Researcher: The target is a thioredoxin-like protein, with the sequence MNAPNPAPVLDVWCELQCPDCRTALDDVRALRERYGDRIEIRLRHFPLDKHPYSFAGAQAAEEAFVQGKGWPYVEAVLGRVEEFAAKGEPFLLEVAGELGLDAEEFDTALIDGRHILIVDADQAEGKVIGVKGTPTYEIDGKMLDGSKNQAGLRAQIEAIVDGLLGA

The starting minibinder is MRREEEEEEILLALAPRARRYRRRRRRYDRELNELLEGFTDEEYVRFLLAERRAYRDEYRDYYRF

A model of the two together, with the target as the first chain:
Amino acid sequence: MNAPNPAPVLDVWCELQCPDCRTALDDVRALRERYGDRIEIRLRHFPLDKHPYSFAGAQAAEEAFVQGKGWPYVEAVLGRVEEFAAKGEPFLLEVAGELGLDAEEFDTALIDGRHILIVDADQAEGKVIGVKGTPTYEIDGKMLDGSKNQAGLRAQIEAIVDGLLGA
Amino acid sequence: MRREEEEEEILLALAPRARRYRRRRRRYDRELNELLEGFTDEEYVRFLLAERRAYRDEYRDYYRF
């Protein structure tokens, strides 16, 4: 029985009303391009109290993941974060429709609470381990807080990944 | 990855919110639903967190970038 060593995991603590998380997507794309399958990149929900639609956005992202288009959904909402802030929850449904998601199921998921635990659990975990804002990168037990300044963080992530991969 | 103390701290943060999780309809069979009705809030939340972990492991590809 031979499983490969698990790829290093980069957790990206973010929420969909955060403009700085849009910038983090550039890092995510660059890291995927550089490392391919040698890195796993996960979205971790960390809704911020100051953003009124942040929790709804996290629930929406989770439903999009269940429907198999989670990252395209996250990219679409963050790419239009100003529209999200202006329109609120209706914007979440608009994006779901644009991506061909099951709109009726999507609308129901935002109401019936099916994803509340997942979002609450991520947020609680983030608070326990010291996430203070978004985006925050977590890899190999190291926290890289990008909520104030993202400069140089991708290079630090690369150094950590290279070390773990033995490069 | 998480230390046992951190896992317990997460559980303690979530247990007071158990009502909001129990309110959501779950697609469990009758025997499991009856068992879960007897769980304390902490037991119930622990069960749900274990279920969430198992789901994400089984469907990891849906969550990959």

Modeller: All structures and binding outcomes here are computed predictions, with nothing measured in an assay.

Researcher: What does L14A do in the binder's first helix?

Modeller: Predicted affinity is far lower, so the starting design remains the incumbent. L14 rests against target D120, A121 and A124, while the mutant has no reliable docked position. Alanine probably leaves too little hydrophobic bulk against that target helix.

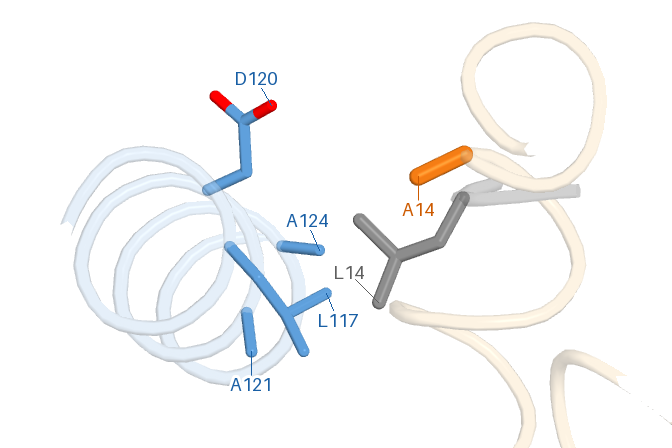
L14A laid onto the earlier pose, with the old side chain gray, the new one orange and target L117, D120, A121 and A124 blue. Throughout, dashed lines are the polar contacts of just the one model drawn; the discussion ignores those that don't recur across predictions.

Researcher: And L48F, in the third helix?

Modeller: It outperforms in silico and becomes the incumbent. Both side chains touch target L117, but the larger ring may cover that leucine better. Elsewhere, binder Y28 reaches target D112 and R114, and binder R52 gains a salt bridge to target E62.

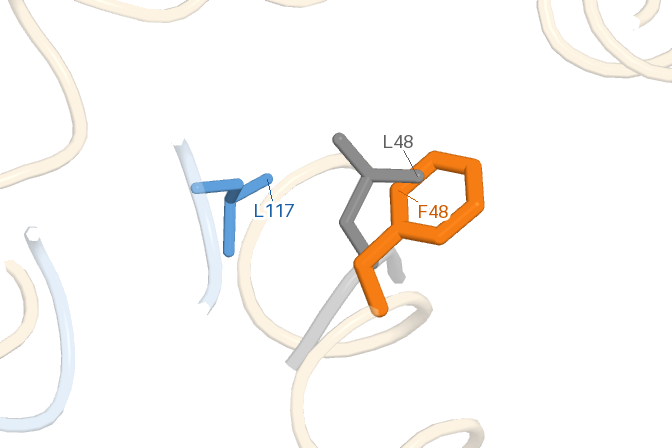
L48F beside target L117.

Researcher: What about E6D/R52I/Y63L?

Modeller: This mutant underperforms in silico and is dropped. In the first helix, D6 still touches target V128. In the third, I52 keeps target I118 but cannot form arginine's salt bridges to E62 and D122. In the tail, L63 loses tyrosine's hold on target E62, F65 and W71. The pose also shifts, and no single replacement can be blamed.

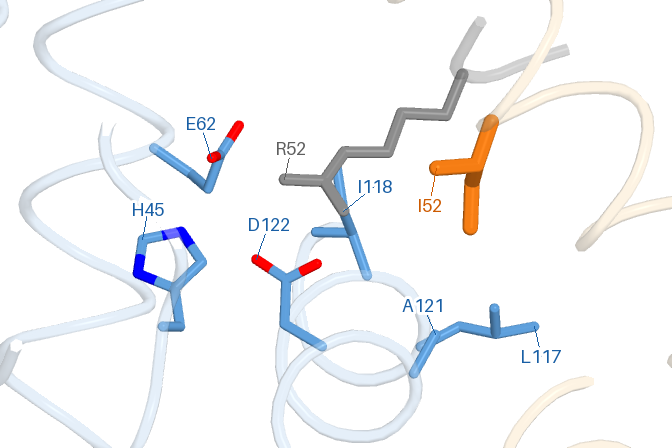
R52I among target E62, I118 and D122.

Researcher: How does R52M/R56K/R64V fare?

Modeller: Predicted affinity is about the same, and the incumbent stays. M52 keeps target I118 without the salt bridges. Nearby, K56 pairs with target E62, where arginine sat near the positive R42 and R44. In the tail, V64 trades a salt bridge with target D37 for contact with E40. Gains and losses may cancel.

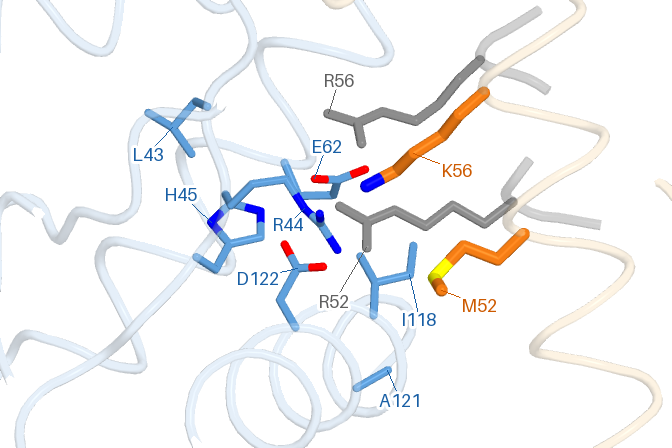
R52M and R56K near target R44, E62, I118 and D122.

Researcher: What happens with A13I, in the first helix?

Modeller: Predicted affinity is higher, and this is the new incumbent. Alanine only grazes target A124, whereas isoleucine settles against it. The small target residue plausibly leaves room for a larger hydrophobic partner.

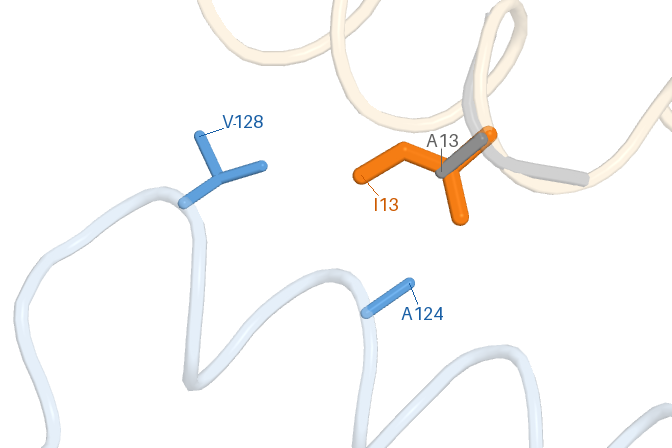
A13I beside target A124 and V128.

Researcher: And Y28L, further along that helix?

Modeller: It performs comparably in silico and is not kept. Tyrosine's contacts with target D112 and R114 disappear, and leucine finds no lasting partner. Binder Y44 and L49 pick up target L117, so either they compensate or the lost contacts matter little.

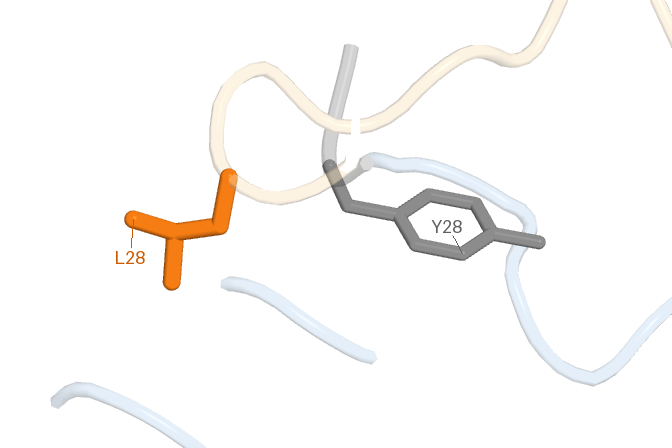
Y28L, with the old binder laid onto the new pose and no target residue close enough to draw.

Researcher: What does E9A do, early in the same helix?

Modeller: Predicted affinity drops, so E9 stays. Either residue touches target V128, but binder R2 loses its packing against target E125 and I129. Glutamate may help position the binder's N-terminus.

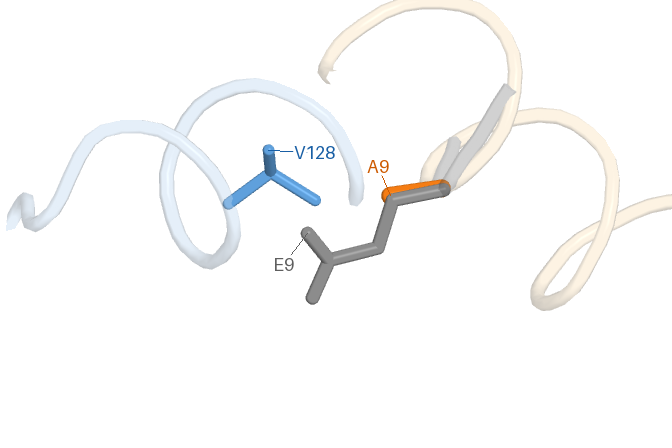
E9A beside target V128.

Researcher: How about R56F, in the third helix?

Modeller: There is no real change in predicted affinity, and R56 is retained. Phenylalanine lies against target R42, removing a positive charge near R42 and R44. That apparent repulsion seems to cost little.

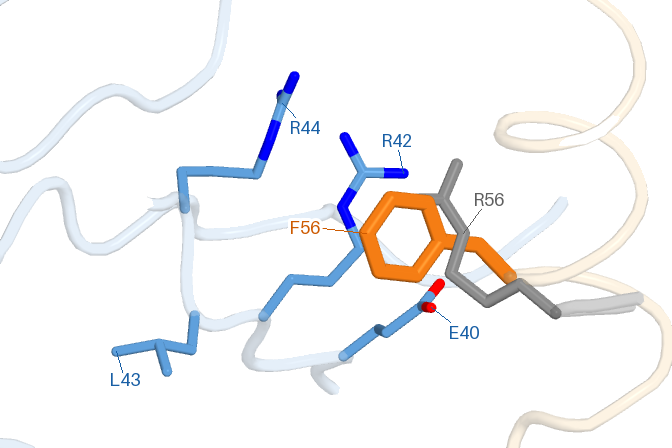
R56F near target R42 and R44.

Researcher: And I10T/R24L/F65L?

Modeller: It underperforms in silico and is discarded. In the first helix, T10 keeps target A124 and E125 but loses V128, while L24 keeps I116 but loses G113 and a hydrogen bond to the I111 backbone. At the binder's C-terminus, F65 spans target V28, R29, R32, W71 and E75, whereas leucine reaches only R29 and W71. All three lose contacts, so the cause cannot be singled out.

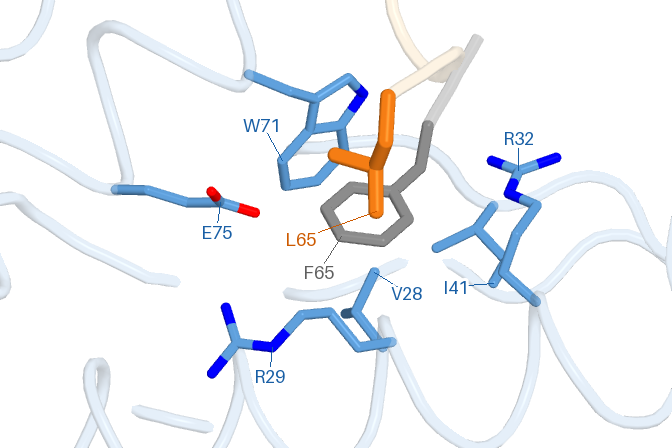
F65L among target V28, R29, R32, W71 and E75.

Researcher: What does R52Y do alone?

Modeller: Predicted affinity is lower, leaving the incumbent in place. Tyrosine lies against target E62 and I118, but the salt bridges to E62 and D122 are gone, as are binder Y28's contacts. In this setting, the ring apparently does not make up for those losses.

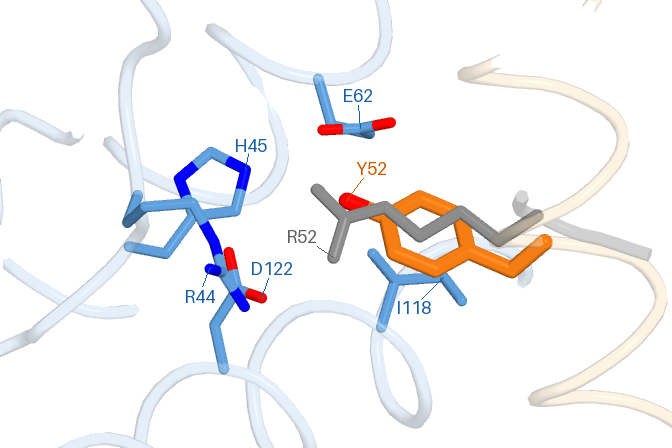
R52Y near target E62, I118 and D122.

Researcher: And D57N, in the third helix?

Modeller: The mutant is level with the incumbent in silico and is set aside. Neither side chain has a persistent target partner, which fits the charge making little difference.

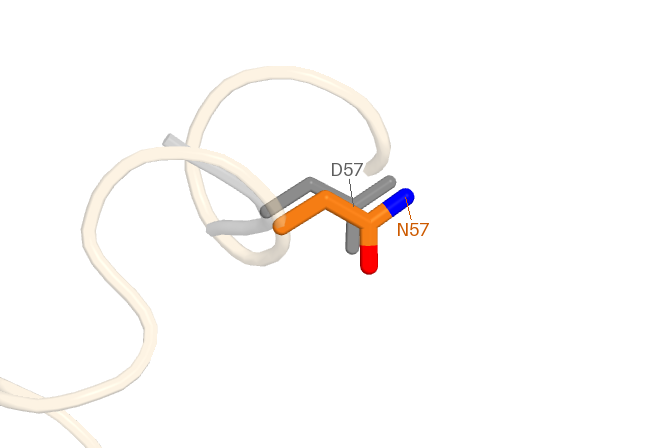
D57N, with no target residue close enough to draw.

Researcher: What if F48L restores the leucine?

Modeller: That underperforms in silico, so F48 stays. Leucine still meets target L117, but binder Y28 loses target D112 and R114. Since Y28L is tolerated, the ring's own fit at position 48 is the likelier explanation.

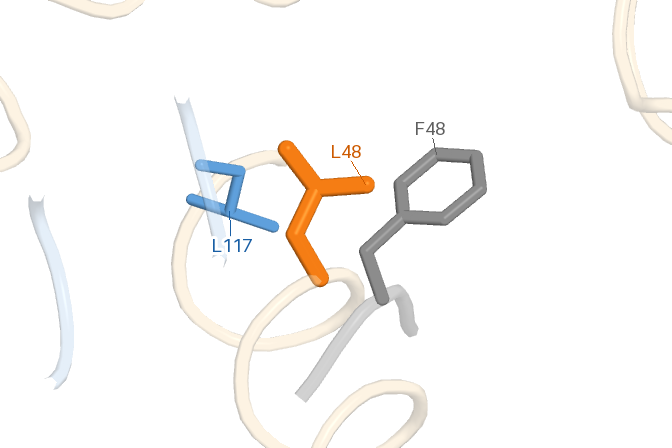
F48L beside target L117.

Researcher: How does E9A/Y28L/R52Y compare?

Modeller: Its predicted affinity is lower, and it is not adopted. A9 still touches target V128, L28 loses D112 and R114, and Y52 meets E62 and I118 without salt bridges. Binder F48 also comes off target L117. The result agrees with E9A and R52Y each underperforming alone.

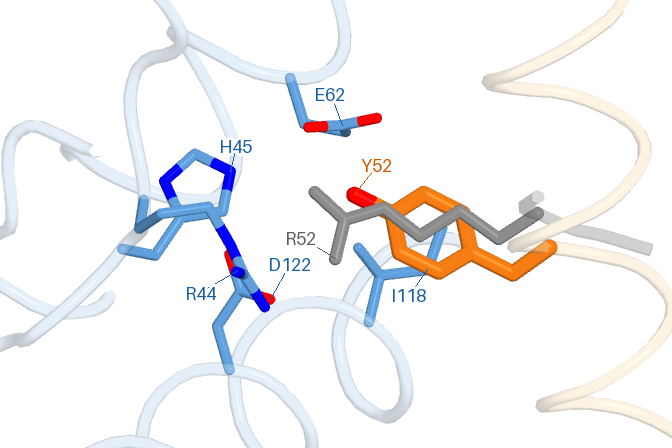
R52Y in this triple mutant, near target E62, I118 and D122.

Researcher: And L35A/R52Y/Y63F?

Modeller: This one outperforms in silico, and all three replacements enter the incumbent. Position 35, in the second helix, has no stable target contact before or after. Y52 keeps target I118 and now hydrogen-bonds to D122, which binder R56 also engages through a salt bridge. F63 loses tyrosine's hydrogen bonds to target E62 and W71 and only brushes the surface. Perhaps a looser tail lets the third helix settle differently, but the gain belongs to the combination.

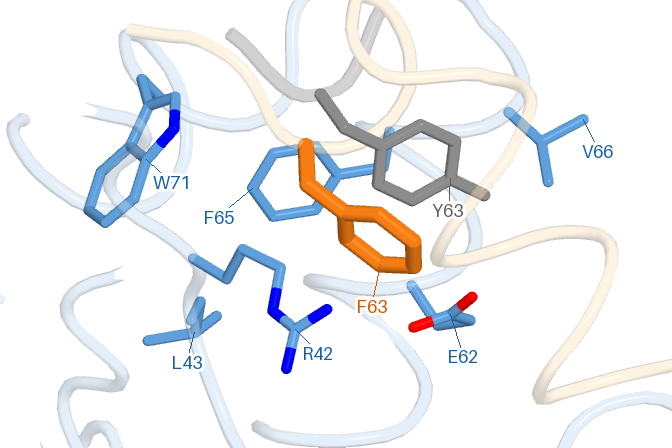
Y63F near target E62, F65 and W71.

Researcher: What about R24Y, in the first helix?

Modeller: Predicted affinity falls, so R24 is kept. Tyrosine lies against target G113 and I116 but gives up the hydrogen bond to the I111 backbone. Arginine's long, flexible hydrogen-bond donor seems better suited to this spot.

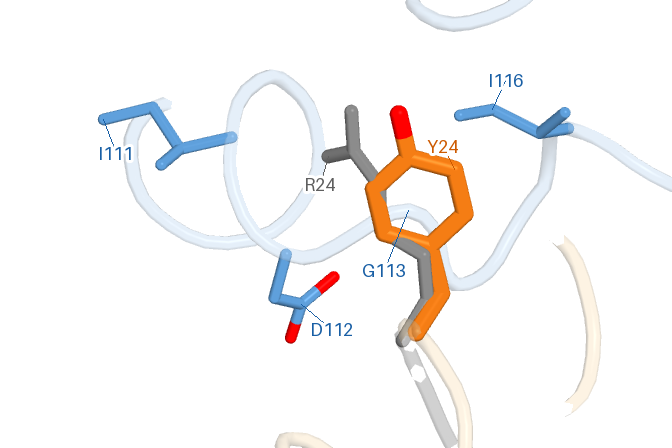
R24Y near target I111, G113 and I116.

Researcher: What comes of R2M/I13Q/L49I?

Modeller: It underperforms by a wide margin in silico and is rejected. In the incumbent, the N-terminal R2 forms salt bridges with target E125 and E138, I13 rests on A124, and the third helix's L49 skims A121. The mutant cannot be placed reliably. Losing the charge at 2 or making 13 polar could each hurt, but their effects are not separated.

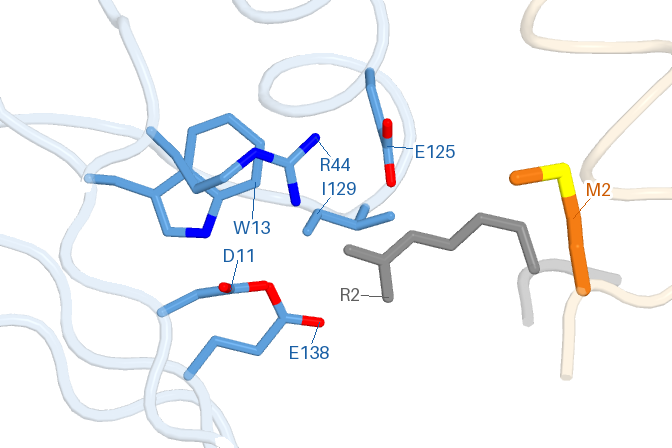
R2M near target E125, I129 and E138.

Researcher: And D57N on the present incumbent?

Modeller: Predicted affinity is essentially unchanged, and D57 stays. Aspartate now forms a salt bridge with target R42, and asparagine substitutes a hydrogen bond, which apparently serves about as well.

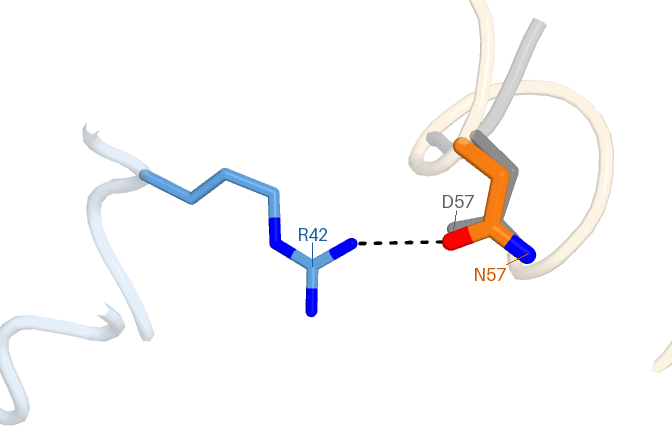
D57N beside target R42.

Researcher: What does Y21M do, in the first helix?

Modeller: Predicted affinity is much lower, and the incumbent stands. Tyrosine covers target I116, L117 and D120 and hydrogen-bonds to D120, while methionine keeps only L117. The site probably needs a broad ring with a polar tip, though this mutant removes both at once.

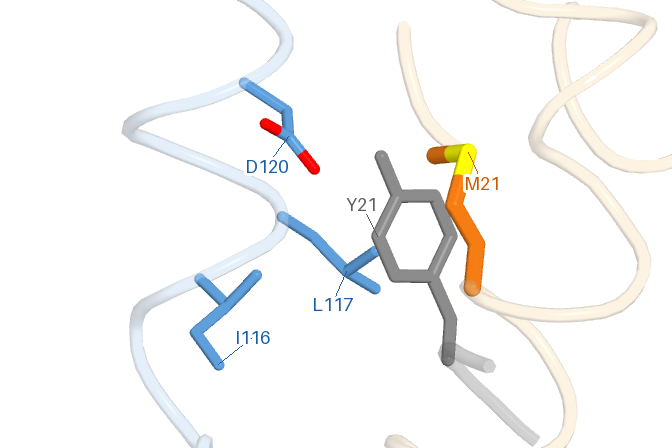
Y21M near target I116, L117 and D120.

Researcher: Which design comes out best overall?

Modeller: The one carrying A13I/L35A/L48F/R52Y/Y63F, whose predicted affinity is far higher than the starting design's and whose interface is modelled with confidence. Its sequence is MRREEEEEEILLILAPRARRYRRRRRRYDRELNEALEGFTDEEYVRFFLAEYRAYRDEYRDYFRF

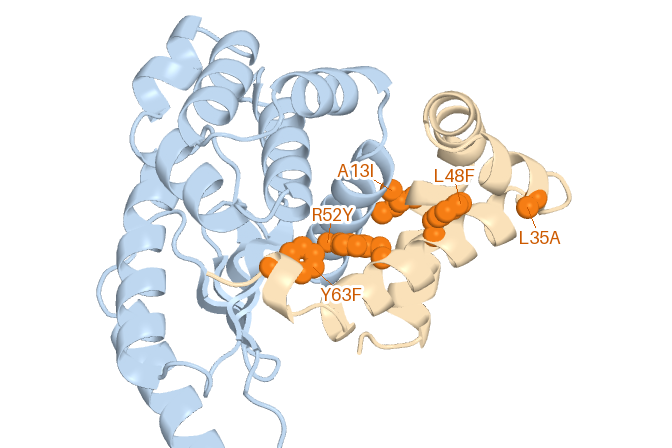
The final complex, with the target pale blue, the binder pale orange and side chains that differ from the start as orange spheres.

Researcher: So what does this target want from a binder?

Modeller: The predictions favor close packing along the target helix from I116 to I129. That means sizeable hydrophobic side chains at binder positions 13 and 14 against target A121 and A124, tyrosine at 21 to cover I116 and L117 and bond to D120, and phenylalanine at 48 over L117. They also favor keeping glutamate at 9 and arginine at 24. Binder R2, I10 and F65 look worth preserving, although the evidence comes only from combined replacements.

Tyrosine at 52, reaching target I118 and D122, is favored only together with L35A/Y63F. Binder positions 28, 56 and 57 tolerate the replacements tried. The predictions argue against shrinking binder L14 or F48, removing the tyrosine at 21, or trading R24's backbone hydrogen bond for extra packing.